Engineer: The target is a pectinesterase inhibitor domain-containing protein from Solanoideae.

Target sequence: MELALANATNTISTIENMLSSKEFDPFAIDCLKDCLELYADAIAMLVDAFTAYLSEHFDIATVLMRTVMDAASTCDEGFTEKKGGLTLLAKENYNLFQLSDISSCIIKQISSVPS

Starting minibinder: SEEKKKLKKEALEILEEMREALSAYSAVRKEGKNGDSDEVLEAMIEITKVIIDLDKELQEVVKKMLQ

Folding the sequences together gives this model.
């Protein structure tokens, strides 16, 4: 879970630097702004998921991690939906998706093991 | 263990601080949503730096929890 949070936090910083550079066309800027919103929401969900995990509310943590996966997918779909083949955040979206998926699987294993 | 309980409390405190920083970030983002001014983006970048520093602190606590 910490790796996913660190990834999302670094990615939002990357998006902010891209927007600050003013080097992108209006379509790319719109996609970056949409992804900024998605990553801000994802970071908030990751903070809540980590809090839930530490409080042993594993069902809540799992749901939040899956919602983070959806945010990464939505950002990636925004770029691929438009002709131009923009892959500005493809690596970041893939990494967040994979880290969140792994975290969800680990939480499910913990919650399904009787003590 | 008493050490694990202390580390858990520290992690929860850091997470709460991150939540507060994210709330401030969201407020700044909403206020400048249609403006896209350099000042709004600069403020967001500064809040992101605070979040990154908090995340680094959280990483250190998590490392200790895994020992």
């Amino acid at each position: 879970m910490e790796l996913a949070l660190a990834n999302a936090t670094n990615t939002i910083s990357t998006i902010e630097n891209m927007l600050s550079s003013k080097e992108f066309d209006p379509f790319a800027i719109d996609c970056l702004k949409d992804c900024l919103e998605l990553y801000a929401d994802a970071i908030a969900m990751l903070v809540d998921a980590f809090t839930a995990y530490l409080s042993e509310h594993f069902d809540i943590a799992t749901v939040l991690m899956r919602t983070v996966m959806d945010a990464a997918s939505t950002c990636d779909e925004g770029f691929t939906e438009k002709k131009g083949g923009l892959t500005l955040l493809a690596k970041e979206n893939y990494n967040l998706f994979q880290l969140s998926d792994i975290s969800s699987c680990i939480i499910k294993q913990i919650s399904s093991v009787p003590s | 263990s008493e050490e694990k309980k202390k580390l858990k409390k520290e992690a929860l405190e850091i997470l709460e601080e991150m939540r507060e920083a994210l709330s401030a970030y969201s407020a700044v983002r909403k206020e400048g949503k249609n403006g896209d001014s350099d000042e709004v983006l600069e403020a967001m970048i500064e809040i992101t730096k605070v979040i990154i520093d908090l995340d680094k602190e959280l990483q250190e606590v998590v490392k200790k929890m895994l020992q």

Analyst: Every structure and binding effect here is a computational prediction, not a measurement.

Engineer: The first mutant makes Lys8→Tyr and Ile51→Lys in the binder. Lys8 touches target Leu54 and hydrogen-bonds to its backbone, while Ile51 grazes target Thr9. What happens?

Analyst: Predicted binding is much weaker, and no reliable pose emerges. Losing that hydrogen bond or putting a charge at a hydrophobic position could be responsible. The starting design remains the reference.

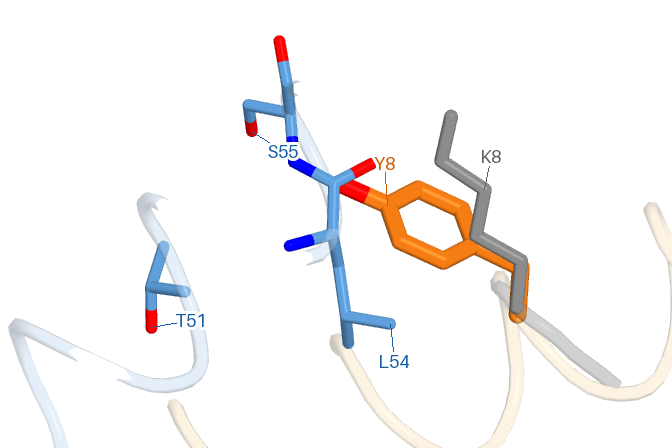
Lys8→Tyr overlaid on the earlier pose near target Leu54, with the old side chain gray, the new orange and target residues blue. Each close-up shows one of several predicted models, with close polar atoms joined by dashes; the description keeps to bonds found in a majority of the models.

Engineer: What about Tyr25→His with Leu41→Ile? Tyr25 contacts target Ile12 and Ala40 and hydrogen-bonds to Glu16. Leu41 lies against target Glu16, Leu19 and Ser20.

Analyst: Predicted binding is essentially unchanged, so the reference stays. His25 keeps the hydrogen bond and Ile41 still meets target Leu19 and Ser20, which may be enough despite the lost packing.

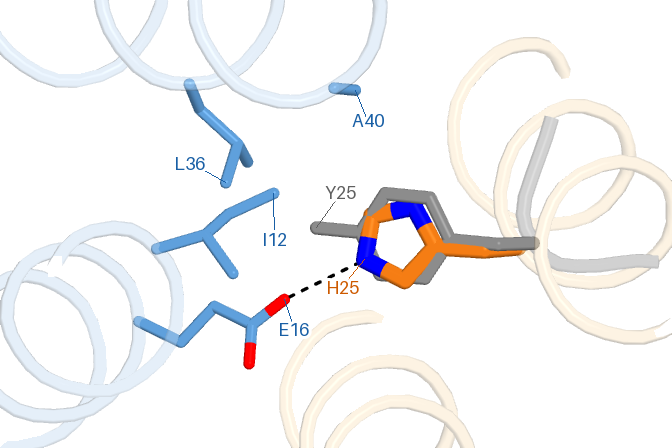
Tyr25→His beside target Ile12, Glu16 and Ala40.

Engineer: And Leu15→Tyr with Leu41→Asn? Leu15 rests on target Val47 and Phe50.

Analyst: That pair is expected to hurt badly. Tyr15 keeps both partners and adds target Leu54, but Asn41 only brushes target Ser20. A bulky polar ring may suit the first hydrophobic patch poorly, and a short amide leaves the second uncovered.

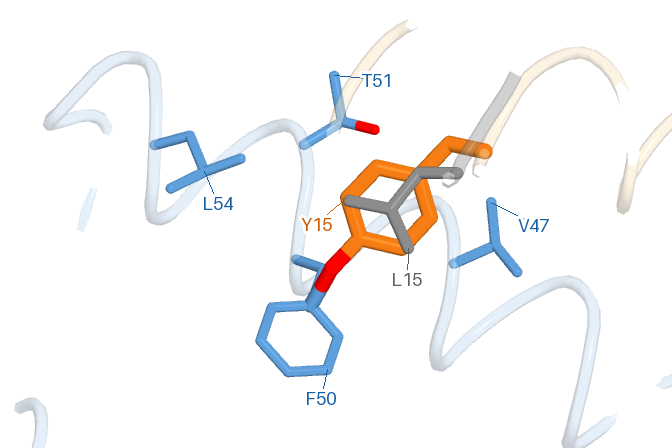
Leu15→Tyr among target Val47, Phe50 and Leu54.

Engineer: Take Leu12→Phe, Asp55→Arg and Val62→Met. Leu12 touches target Thr51 and Leu54, Asp55 touches target Ala6 near Glu2, and Val62 meets target Glu2 and Phe50.

Analyst: This is a better predicted binder and becomes the reference. Phe12 keeps the same partners, Arg55 contacts target Leu5 and Ala6, and Met62 adds target Leu54. Removing repulsion between Asp55 and the target's Glu2 plausibly contributes, as may methionine's reach, but neither is isolated.

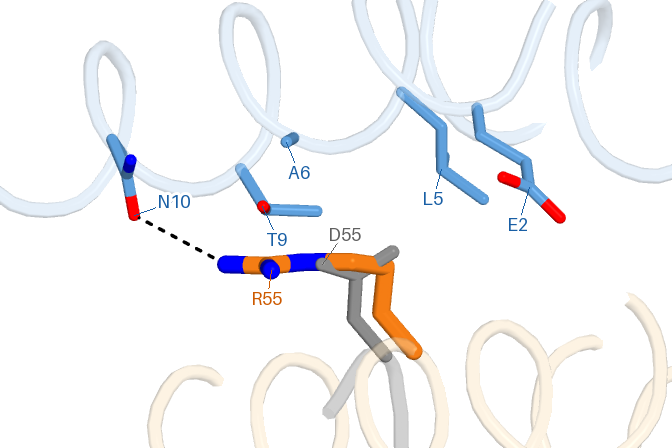
Asp55→Arg near target Glu2, Leu5 and Ala6.

Engineer: How about Arg19→Tyr with Tyr25→Ile? Arg19 lies on target Val47, forms a salt bridge with Asp48 and hydrogen-bonds to Thr51. Tyr25 still bonds to target Glu16.

Analyst: Predicted binding is weaker. Tyr19 retains only target Val47, and Ile25 hardly reaches target Glu16 or Ala40. Both positions give up polar bonds to acidic residues, a likely cost.

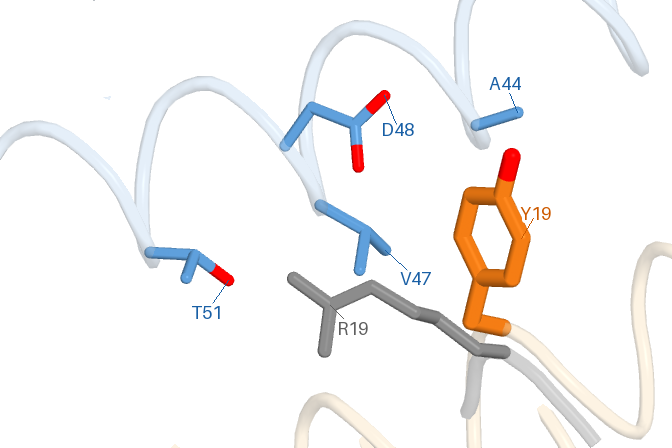
Arg19→Tyr facing target Val47, Asp48 and Thr51.

Engineer: Consider Asp38→Leu and Arg55→Lys. Asp38 forms a salt bridge with target Lys22, and Arg55 sits against target Leu5 and Ala6.

Analyst: The predicted effect is negligible, and the reference stands. Leu38 has no lasting contact, while Lys55 keeps arginine's partners. The salt bridge seems dispensable, and either long, positive side chain appears to suit position 55.

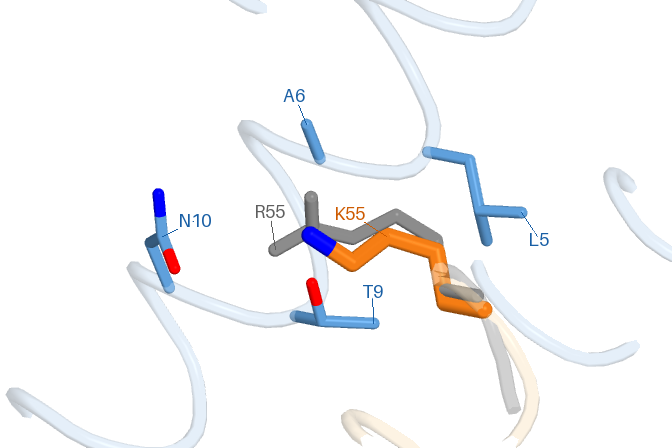
Arg55→Lys beside target Leu5 and Ala6.

Engineer: What of Leu15→His with Tyr25→Gln? In the reference, Leu15 contacts target Val47, Phe50 and Thr51, and Tyr25 spans target Ile12, Glu16 and Ala40.

Analyst: The mutant is a far poorer predicted binder, with no dependable placement on the target. Histidine probably brings too much polarity to a hydrophobic patch, while glutamine removes the ring at position 25.

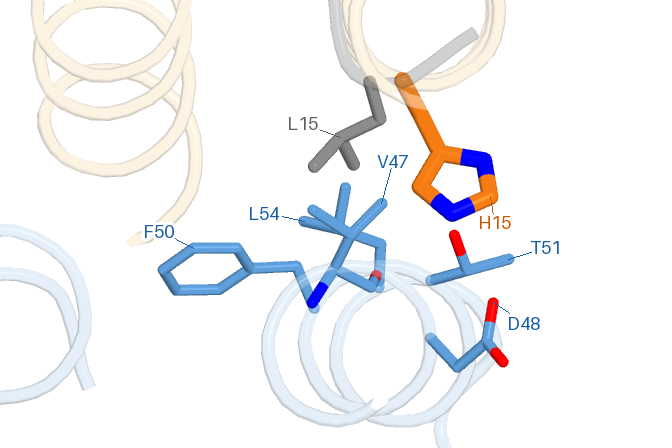
Leu15→His with target Val47, Phe50 and Thr51.

Engineer: Suppose we pair Lys8→Ala with Arg19→Asn. Lys8 bonds to the backbone of target Leu54, and Arg19 to target Asp48 and Thr51.

Analyst: Those replacements are expected to hurt. Ala8 loses steady contact, and Asn19 only skims target Val47 and Asp48. Both seem too short to reach the old partners, and neither is charged.

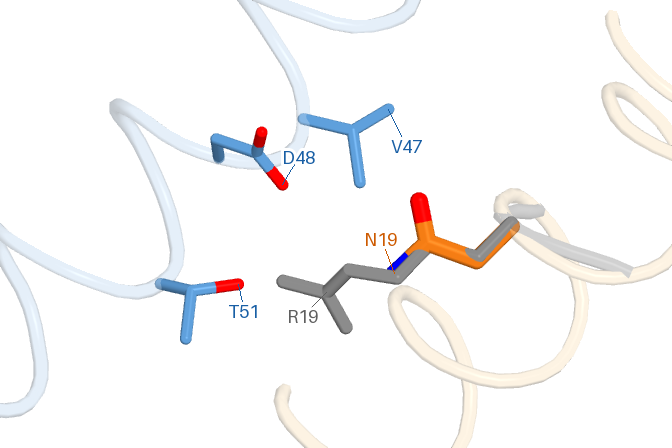
Arg19→Asn opposite target Val47, Asp48 and Thr51.

Engineer: Next come Ala11→Leu, Leu22→Phe and Met62→Leu. Ala11 grazes target Leu54, Leu22 sits on target Ile43 and Ala44, and Met62 touches target Glu2, Phe50 and Leu54.

Analyst: Predicted binding is far weaker. Leu11 now meets target Leu54, Leu62 loses it, and Phe22 adds target Ala40, which the binder's Tyr25 gives up. The phenyl ring may crowd its neighbor, though the contacts alone don't explain so large a drop.

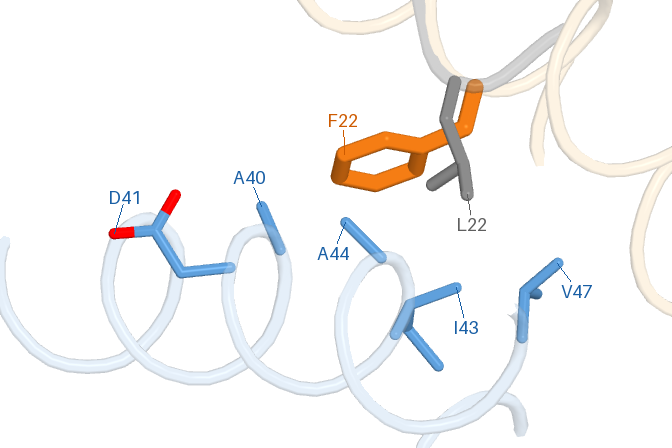
Leu22→Phe against target Ala40, Ile43 and Ala44.

Engineer: And Leu15→Met with Arg55→Phe? Leu15 covers target Val47, Phe50 and Thr51, and Arg55 covers target Leu5 and Ala6.

Analyst: This makes a poorer predicted binder. Both keep their partners and Phe55 adds target Glu2, but the binder's Met18, Thr48 and Ile52 each lose a contact. The ring may disturb nearby packing, and it removes a positive charge near an acid. Methionine could share the blame.

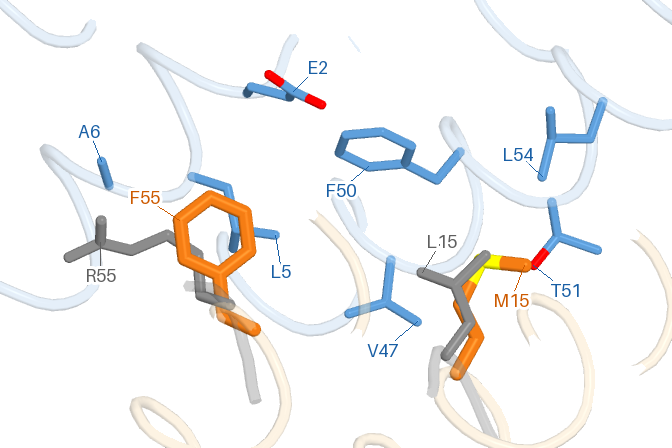
Leu15→Met and Arg55→Phe with target Glu2, Leu5, Val47 and Phe50.

Engineer: What about reverting with Phe12→Leu, alongside Met44→Leu? Phe12 touches target Thr51 and Leu54, and Met44 touches target Leu36.

Analyst: Predicted binding hardly moves, so Phe12 and Met44 stay. Leu12 keeps both contacts, while Leu44 only brushes target Glu16 and Leu36. This suggests that the ring at position 12 isn't essential to the earlier gain.

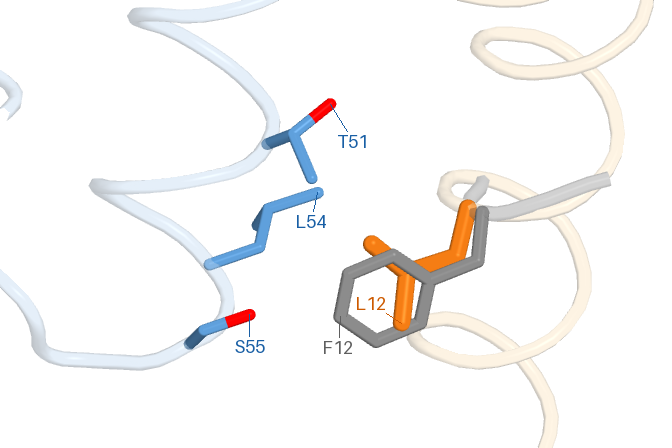
Phe12→Leu beside target Thr51 and Leu54.

Engineer: Take Leu41→Tyr with Thr48→Phe. Leu41 contacts target Glu16, Leu19 and Ser20. Thr48 touches target Ser13 and hydrogen-bonds to Glu16.

Analyst: The combination is expected to hurt. Tyr41 loses target Glu16, and Phe48 trades its hydrogen bond for packing against target Thr9, Ile12 and Ile43. The binder's Tyr25 leaves target Ile12 and Ala40, so the new bulk may be displacing useful contacts.

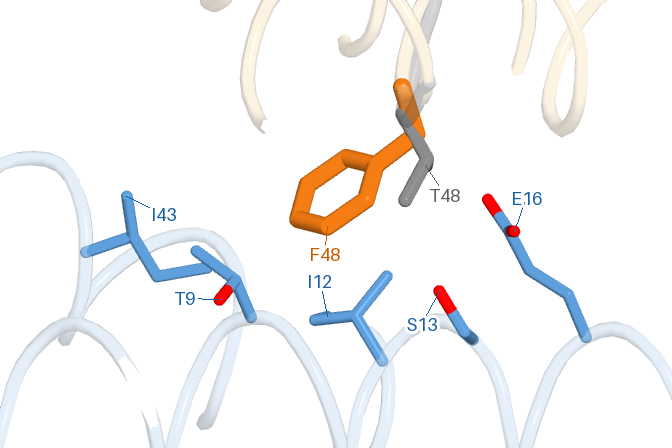
Thr48→Phe among target Thr9, Ile12, Glu16 and Ile43.

Engineer: How do Leu22→Arg and Tyr25→Phe fare? Leu22 rests on target Ile43 and Ala44, and Tyr25's hydroxyl bonds to target Glu16.

Analyst: Predicted binding is drastically weaker, and the pose becomes uncertain. Arginine would put a charge against a hydrophobic surface, and phenylalanine cannot make the hydrogen bond. Either could be the cause.

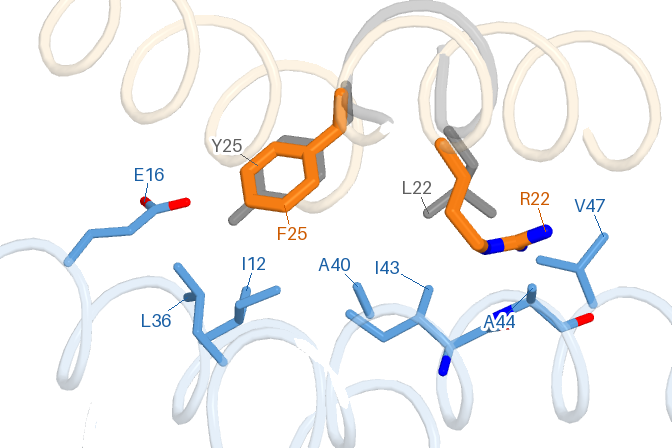
Leu22→Arg and Tyr25→Phe overlaid on the earlier pose near target Glu16, Ile43 and Ala44.

Engineer: What about Ile52→Tyr and Gln59→Tyr? Ile52 lies against target Thr9, while Gln59 has only a glancing contact with target Glu2.

Analyst: The result is a poorer predicted binder. Tyr59 settles against target Glu2, but Tyr52 only skims target Thr9 and Asn10. Compact isoleucine probably fits that spot more closely than a ring does.

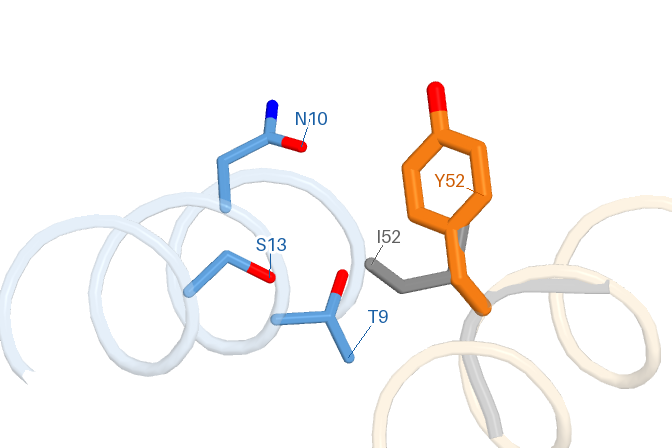
Ile52→Tyr near target Thr9 and Asn10.

Engineer: Consider Leu22→Thr, Leu41→Gly and Leu58→Tyr. These leucines touch the target at Ile43 and Ala44, around Leu19, and at Phe50, respectively.

Analyst: Together they are expected to hurt. Thr22 keeps only target Ala44, and Gly41 makes no stable contact. Tyr58 still meets target Phe50, but the binder's Met62 no longer does. Lost hydrophobic coverage is a likely reason, and glycine may also loosen the helix.

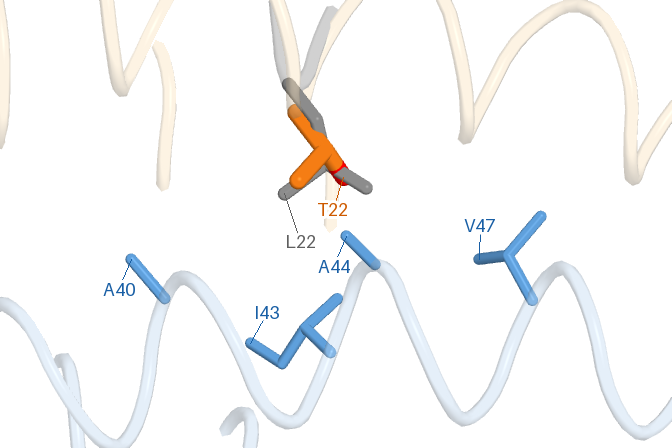
Leu22→Thr opposite target Ile43 and Ala44.

Engineer: And Gln59→Ile with Met65→Leu? Gln59 only just reaches target Glu2, as Met65 does target Leu54.

Analyst: Predicted binding is stronger, making this the reference. Ile59 packs against target Glu2, while Leu65 remains marginal. Elsewhere, the binder's Lys8 trades packing on target Leu54 for a salt bridge with Glu56, and its Arg55 hydrogen-bonds to the backbone of target Ala6. A subtly better seating may explain the gain, which belongs to the pair.

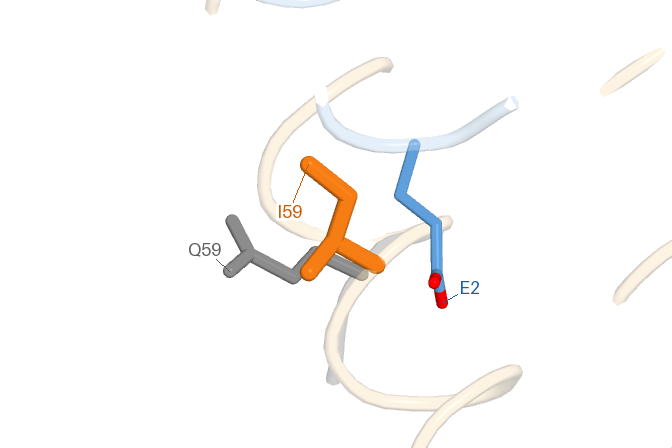
Gln59→Ile beside target Glu2.

Engineer: What about Arg29→Gln, Met44→Val and Leu58→Tyr? The old residues contact target Glu37, Leu36 and Phe50, respectively.

Analyst: Predicted binding is weaker. Gln29 only grazes target Leu36, Glu37 and Ala40, and Val44 swaps target Leu36 for Glu16. Tyr58 keeps target Phe50, but the binder's Met62 again loses it, hinting at crowding. Losing the positive charge near target Glu37 may also matter.

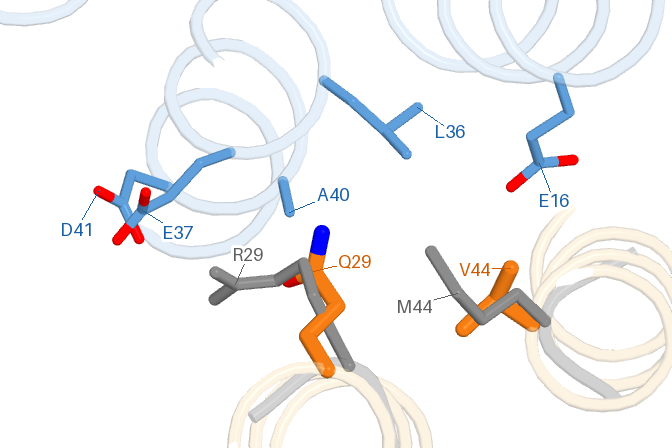
Arg29→Gln and Met44→Val near target Glu16, Leu36 and Glu37.

Engineer: Which design comes out best overall?

Analyst: The best predicted binder carries Leu12→Phe, Asp55→Arg, Gln59→Ile, Val62→Met and Met65→Leu, and its interface is modelled with confidence.

Its sequence is: SEEKKKLKKEAFEILEEMREALSAYSAVRKEGKNGDSDEVLEAMIEITKVIIDLRKELIEVMKKLLQ

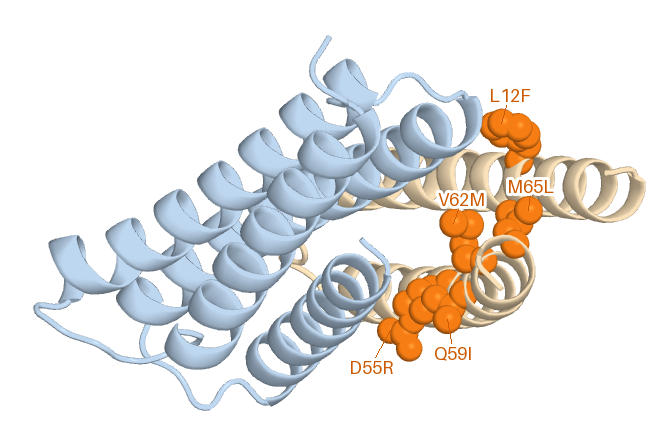
The final complex, with the target pale blue, the binder pale orange and the changed side chains as orange spheres.

Engineer: What does this target want from a binder?

Analyst: Since replacements come in groups, each position's role is an inference. The predictions favor medium-sized hydrophobic side chains along the target's helices: binder Leu15 on target Val47 and Phe50, Leu22 on target Ile43 and Ala44, leucine or isoleucine at 41 on target Leu19, and Ile52 on target Thr9. Binder Leu58 and Met62 share target Phe50, Ile59 meets target Glu2, and position 12 accepts leucine or phenylalanine.

They also favor polar partners for the target's acids: binder Arg19 for Asp48, Lys8 for Glu56, and Thr48 plus tyrosine or histidine at 25 for Glu16. Binder position 55 suits arginine or lysine rather than an acid near target Glu2.

They argue against charged or polar residues at binder positions 15 and 22, shrinking 19 or 41, and adding aromatic bulk at 15, 22, 48, 52, 55 or 58, even where it brings extra contacts.